Q: How can a small helical binder cover a surface rich in tryptophans and aliphatic side chains while accommodating the charged groups among them? The target is bacterial universal stress protein A: MITIMPETEDNVLAVKATEMLTSEDYEAVFIPQLKQMIAQFGKIRVLFYLDKNFTGWELGAAWDDAVFGLQHRHDFEKVAVVGDQQWVAWATKVGSYFMDGQGATYKLSEFQDAVDWIKQ

The starting minibinder is: MSELEMLQRMLNAINAMEREFKRRLKAPEESGEYSEEFLNTVREAISILKRIARDLRREIKALQ

Modelled complex:
């Protein structure tokens, strides 16, 4: 499940991911919002908040993320991934292969640091 | 979980993504429903996944 967070403003999209991210989450919620913001602002920034119950990406969501990322590789300035799981830093690195922007990883306790960074 | 076990699970996930992307690429090519630009994007994604898998295998070998 994906939900839009109140830290979303201007060219910054903040989303909370819980449990499994599905292709439906991407196609119905995330991608439409990304497209709207890219059209409005040109270059955008994304914060992923991976809560403690987050389990990963369905293969359809991974497909949507990779394809959209490459189609828009120049439209992303910054991506922050916030999560406590051991693999989060590697997942952030994997994402950076698909787009040009800066990536950063934060612990859940560092959420405000991630918000501050993404809005700089 | 050990760093080795975590990297092995990530490699398995990357390999699964590569297989799924290849499967989806073949289905659109059979139907002819996708543009050549879209197909090239998918081929690039597959190439990137192969590179990530090589990097993961190198890291795993370094821990063994």
């Amino acid at each position: 499940m994906i939900t839009i967070m109140p830290e979303t403003e201007d060219n910054v999209l903040a989303v909370k991911a819980t449990e499994m991210l599905t292709s439906e989450d991407y196609e119905a919620v995330f991608i439409p919002q990304l497209k709207q913001m890219i059209a409005q602002f040109g270059k955008i920034r994304v914060l992923f908040y991976l809560d403690k119950n987050f389990t990963g990406w369905e293969l359809g969501a991974a497909w949507d993320d990779a394809v959209f990322g490459l189609q828009h590789r120049h439209d992303f300035e910054k991506v922050a991934v916030v999560g406590d799981q051991q693999w989060v830093a590697w997942a952030t690195k994997v994402g950076s292969y698909f787009m040009d922007g800066q990536g950063a990883t934060y612990k859940l306790s560092e959420f405000q640091d991630a918000v501050d960074w993404i809005k700089q | 979980m050990s760093e080795l076990e975590m990297l092995q699970r990530m490699l398995n996930a990357i390999n699964a993504m590569e297989r799924e992307f290849k499967r989806r690429l073949k289905a659109p090519e059979e139907s002819g429903e996708y543009s050549e630009e879209f197909l090239n994007t998918v081929r690039e994604a597959i190439s990137i996944l192969k590179r990530i898998a090589r990097d993961l295998r190198r890291e795993i070998k370094a821990l063994q």

A: It has to match nonpolar shapes without stranding polar groups away from water. Every structure and outcome here is computed, not measured.

Q: The binder's first helix rests M10 on target W87 and W90, and F21 on A62, W63 and A66. Would you keep or drop a mutant with M10→I and F21→I?

A: Drop it; predicted binding suffers. I10 reaches only target W90, and I21 only W63. The shorter, branched side chains probably cover too little surface.

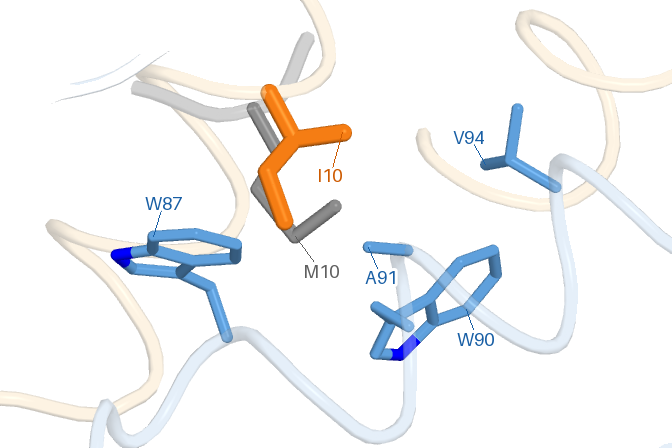
M10→I is shown with the old side chain gray, the new one orange and target W87, W90, A91 and V94 blue. In every panel, a dashed line is a polar contact in that particular model; the discussion ignores those that don't recur across predictions.

Q: Would R9→E, M10→Q, S47→E and R51→K disrupt binding? Besides M10, only R51 has a steady partner, target Y97.

A: Yes, modelled binding is disrupted. K51 keeps that contact, and Q10 hydrogen-bonds to target W90 but loses W87. Nearby binder M1, M6 and L7 also lose contacts. An amide may suit this nonpolar patch poorly.

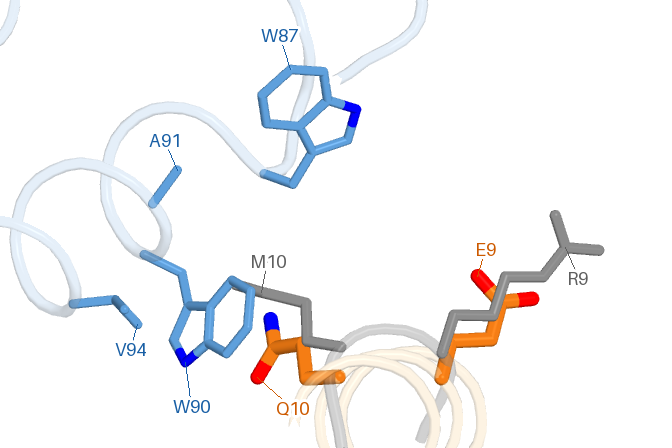
M10→Q and R9→E are shown with target W87 and W90.

Q: Binder E20 lies against target L59. Is E20→Y, together with R51→K, favourable or unfavourable?

A: Favourable, in the prediction, and this becomes the baseline. Y20 covers target L59 and G60, while K51 stays on Y97. A ring plausibly suits leucine better than a carboxylate does, though neither swap is isolated.

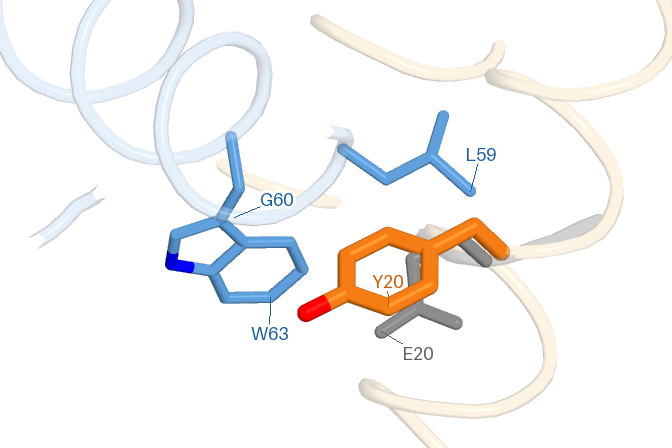
E20→Y is shown with target L59, G60 and W63.

Q: On the binder's second helix, T41 touches target V67 and L70. Is the effect of T41→I on affinity positive, negative or null?

A: Null, as computed, so the baseline stands. I41 keeps both contacts and adds target Q71, apparently for little gain.

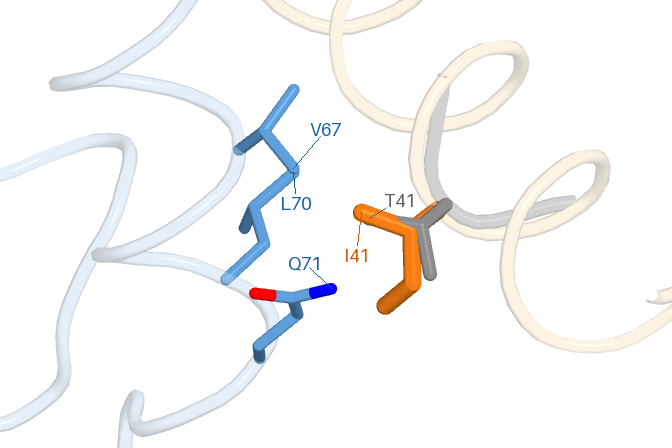
T41→I is shown with target V67, L70 and Q71.

Q: My colleague expects poorer binding from L7→M, F21→V, R24→K and A45→F. Binder L7 touches target W90, R24 shares W63 with F21, and A45 grazes A66, L70 and F98. Do you agree?

A: Yes, predicted binding is poorer. F45 spreads over target W63, A66, V67, L70 and F98, but V21 loses A62 and A66, and binder I14 and L49 lose contacts too. The new ring may displace its neighbours.

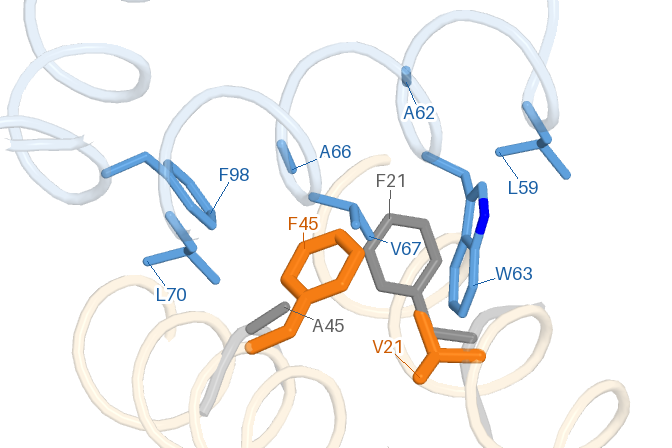
A45→F and F21→V are shown with target A62, W63, A66, L70 and F98.

Q: Binder L49 sits on target F98, and L56 on W90. Would L49→A with L56→F be a step backward?

A: Yes, modelled binding worsens greatly. A49 has no steady partner, F56 moves to target K93, and contacts along the binder's first helix rearrange. Removing bulk in one place and adding it in another may upset the fit.

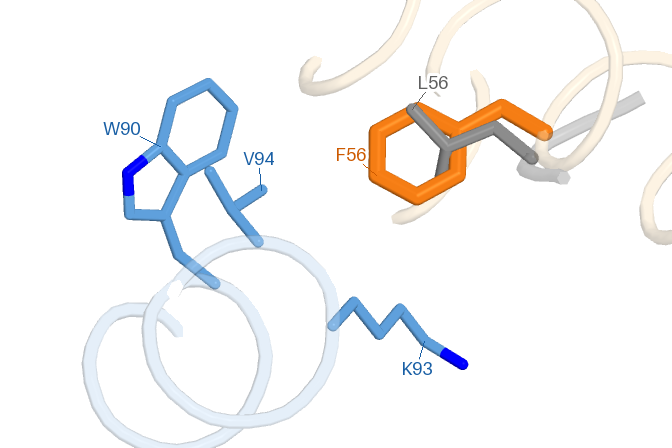
L56→F is shown with target W90, K93 and V94.

Q: Would you keep a mutant with E3→N, M10→G, Y20→M and E59→M? Binder E3 grazes target Q86, M10 and E59 both touch target W90, and Y20 covers target L59 and G60.

A: Drop it; expected binding suffers badly. No reliable bound arrangement emerges, so contacts cannot explain it. Glycine removes a side chain and tends to destabilize helices, which may contribute.

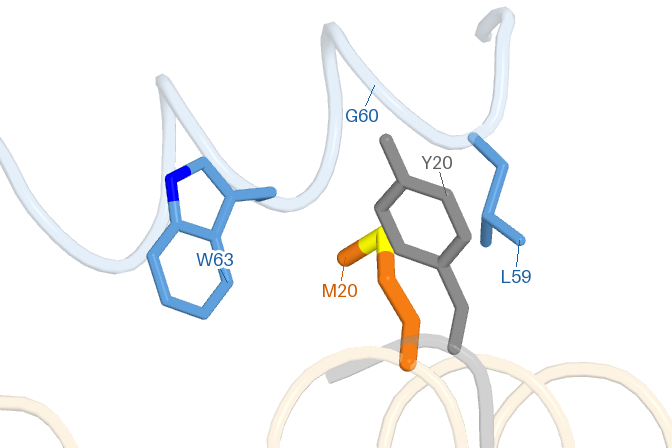
Y20→M is shown with target L59, G60 and W63.

Q: Would Q8→R, A13→Y, T41→I and L49→V disrupt binding? Binder Q8 and A13 lack steady partners; T41 touches target V67 and L70, and L49 touches F98.

A: No, they enhance predicted binding, and all four join the baseline. Y13 lies against target W57, L59 and W90 and hydrogen-bonds to the W57 backbone. I41 adds target Q71, V49 only brushes F98, and R8 stays free. The tyrosine's new foothold is a plausible reason, but nearby contacts shift too, so credit remains shared.

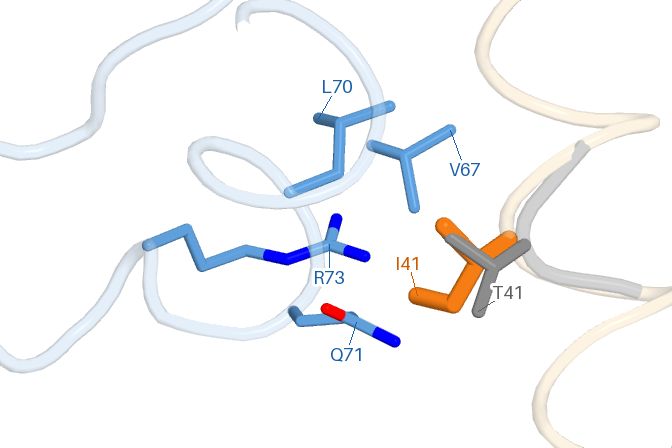
T41→I is shown with target V67, L70, Q71 and R73.

Q: Binder F21 still spans target A62, W63 and A66, while F38 touches W63 and V67. State whether F21→Y with F38→V is favourable or unfavourable.

A: Strongly unfavourable, as modelled. Y21 keeps its contacts and hydrogen-bonds to the target's A62 backbone, but V38 merely grazes Q71. The cost could come from losing the ring at 38, burying a hydroxyl at 21, or both.

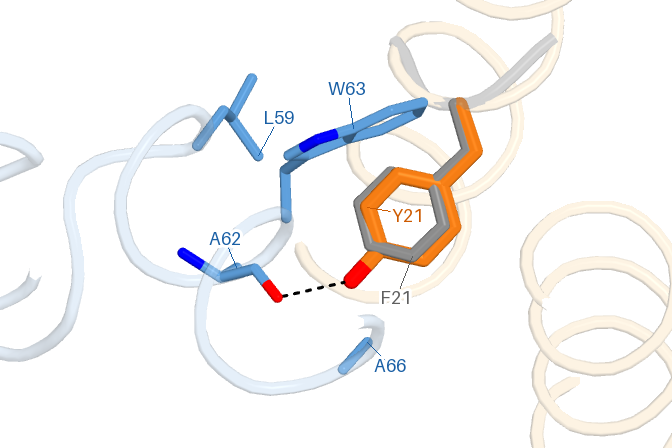
F21→Y is shown with target A62, W63 and A66.

Q: Binder I52 touches target V94 and Y97. Is the effect of F21→L with I52→L positive, negative or null?

A: Sharply negative for predicted affinity. L52 keeps both partners, whereas L21 retains only target W63. Leucine probably cannot fill the ring's space, although altered branching at 52 may also matter.

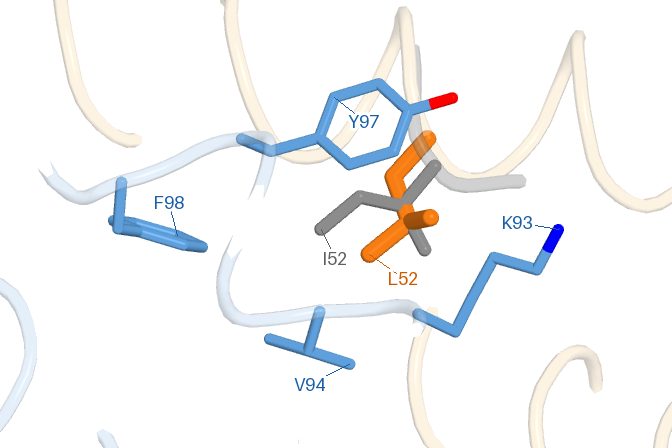
I52→L is shown with target V94, Y97 and F98.

Q: Y34, in the binder's loop, has no steady target contact. Does Y34→E weaken binding, as my colleague thinks?

A: No, computed binding is comparable, and the baseline keeps Y34. E34 also lacks a partner, which probably explains the tolerance.

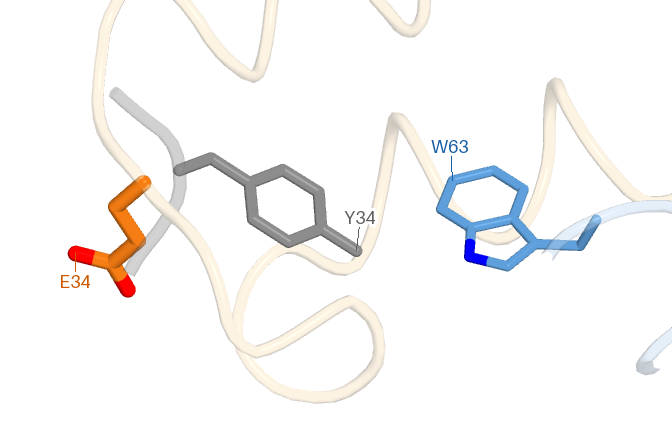
Y34→E is shown with target W63.

Q: Would Y13→Q, I14→V, F21→R and E59→R be a step backward? Besides those two interface rings, this changes binder I14, on target W90, and E59, now salt-bridged to target K93.

A: Yes, a long one in predicted binding. Q13 only skims target W57, R21 loses A62 and A66, and R59 puts a positive charge near K93. Lost aromatic packing and repulsion may both contribute.

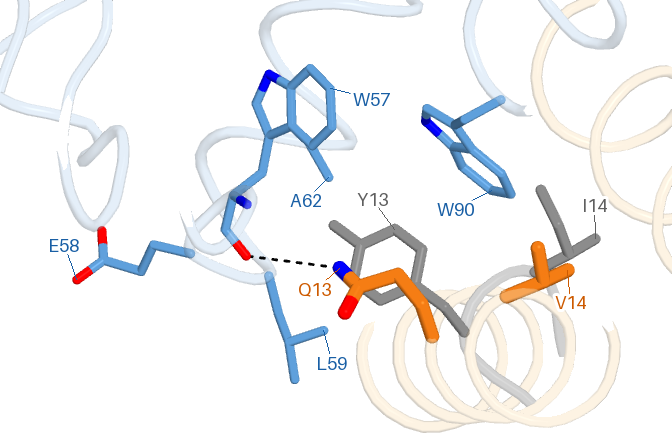
Y13→Q and I14→V are shown with target W57, L59 and W90.

Q: Binder R24 rests on target W63; E44 touches target L70 and forms a salt bridge with R73. Keep or drop R24→H with E44→F?

A: Drop it; modelled binding suffers. H24 and F44 keep the packing contacts, but the salt bridge disappears, a likely cost. Binder F38 also leaves target W63.

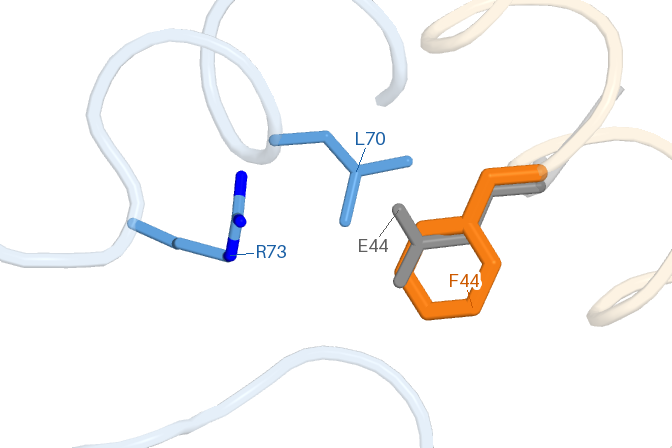
E44→F is shown with target L70 and R73.

Q: Would F38→W with I48→H disrupt binding? Binder F38 covers target W63 and V67, and I48 meets L70, Y97 and F98.

A: No, predicted binding looks undisturbed, and the baseline stays. W38 loses target V67, while H48 keeps its partners and hydrogen-bonds to the Y97 backbone. That bond may offset the cost of burying a polar ring.

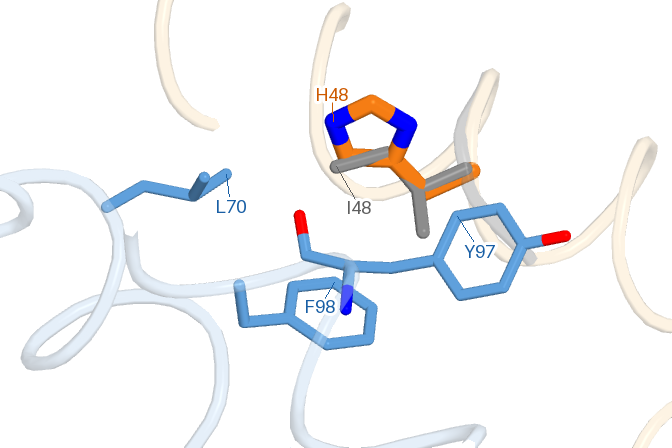
I48→H is shown with target L70, Y97 and F98.

Q: Are L7→Y, I14→T, R24→P and E44→R together favourable or unfavourable? The old residues meet target K93, W90, W63 and the L70/R73 pair, respectively.

A: Unfavourable, by the prediction. Y7 and T14 hardly reach their partners, and R44 loses the salt bridge. P24 still touches target W63, but proline may strain the binder's helix.

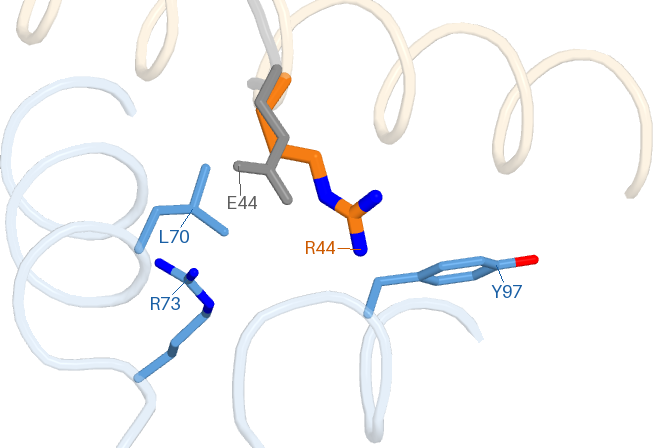
E44→R is shown with target L70, R73 and Y97.

Q: P28, late in the binder's first helix, has no steady target contact. Is the effect of P28→I positive, negative or null?

A: Positive for computed affinity, so it enters the baseline. I28 only brushes target W63, while binder Y20 and F38 lose touch with it, so contacts do not explain the gain. Replacing proline may steady the helix.

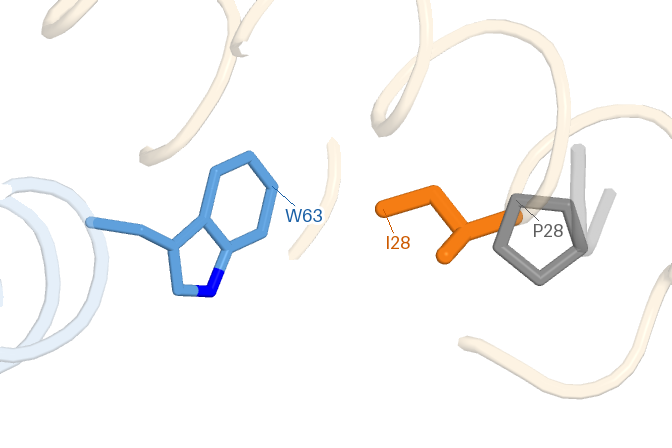
P28→I is shown with target W63.

Q: Binder D55 hydrogen-bonds to target Y97. My colleague thinks the D55→H mutant binds more poorly. Is that true?

A: No, predicted binding is comparable, and D55 stays. H55 loses the bond and just grazes target Y97, while binder I14 regains target V94. The bond may be worth little in competition with water.

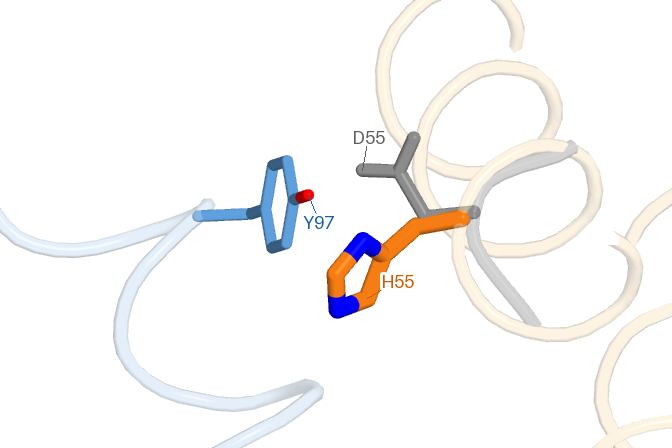
D55→H is shown with target Y97.

Q: Which design comes out best overall?

A: The one carrying Q8→R, A13→Y, E20→Y, P28→I, T41→I, L49→V and R51→K. It is predicted to bind far better than the start, with a confidently modelled interface: MSELEMLRRMLNYINAMERYFKRRLKAIEESGEYSEEFLNIVREAISIVKKIARDLRREIKALQ

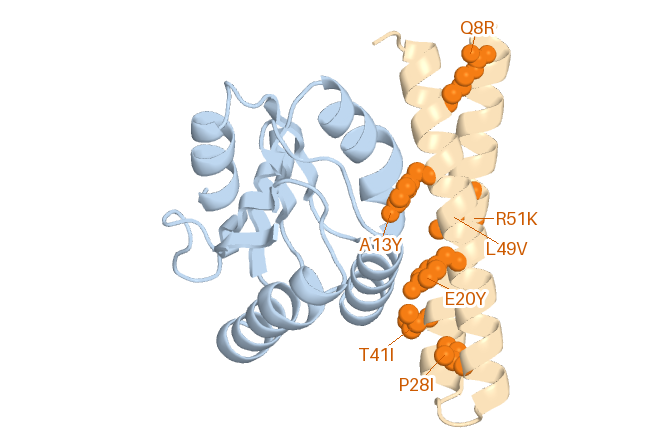
The final complex shows the target in pale blue and the binder in pale orange, with side chains that differ from the start as orange spheres.

Q: What does this target want from a binder?

A: The predictions favour broad nonpolar coverage. On the binder's first helix, that means methionine at 10 against target W90, tyrosine at 13 reaching W57, tyrosine at 20 over L59 and G60, and phenylalanine at 21 across A62, W63 and A66. Arginine at 24 also leans on target W63, and isoleucine is preferred to proline at 28.

On the second helix, binder F38, I41, I48 and I52 cover the target's V67, L70, V94, Y97 and F98, while glutamates at 44 and 59 pair with target R73 and K93. Binder positions 34 and 55 tolerate the swaps tried.

The predictions discourage shrinking the interface rings, removing those acidic partners, or putting glycine or proline into the first helix. Every mutant replacing binder M10, F21, R24 or E44 fares worse, although each carries other swaps, so the importance of any one position remains an inference.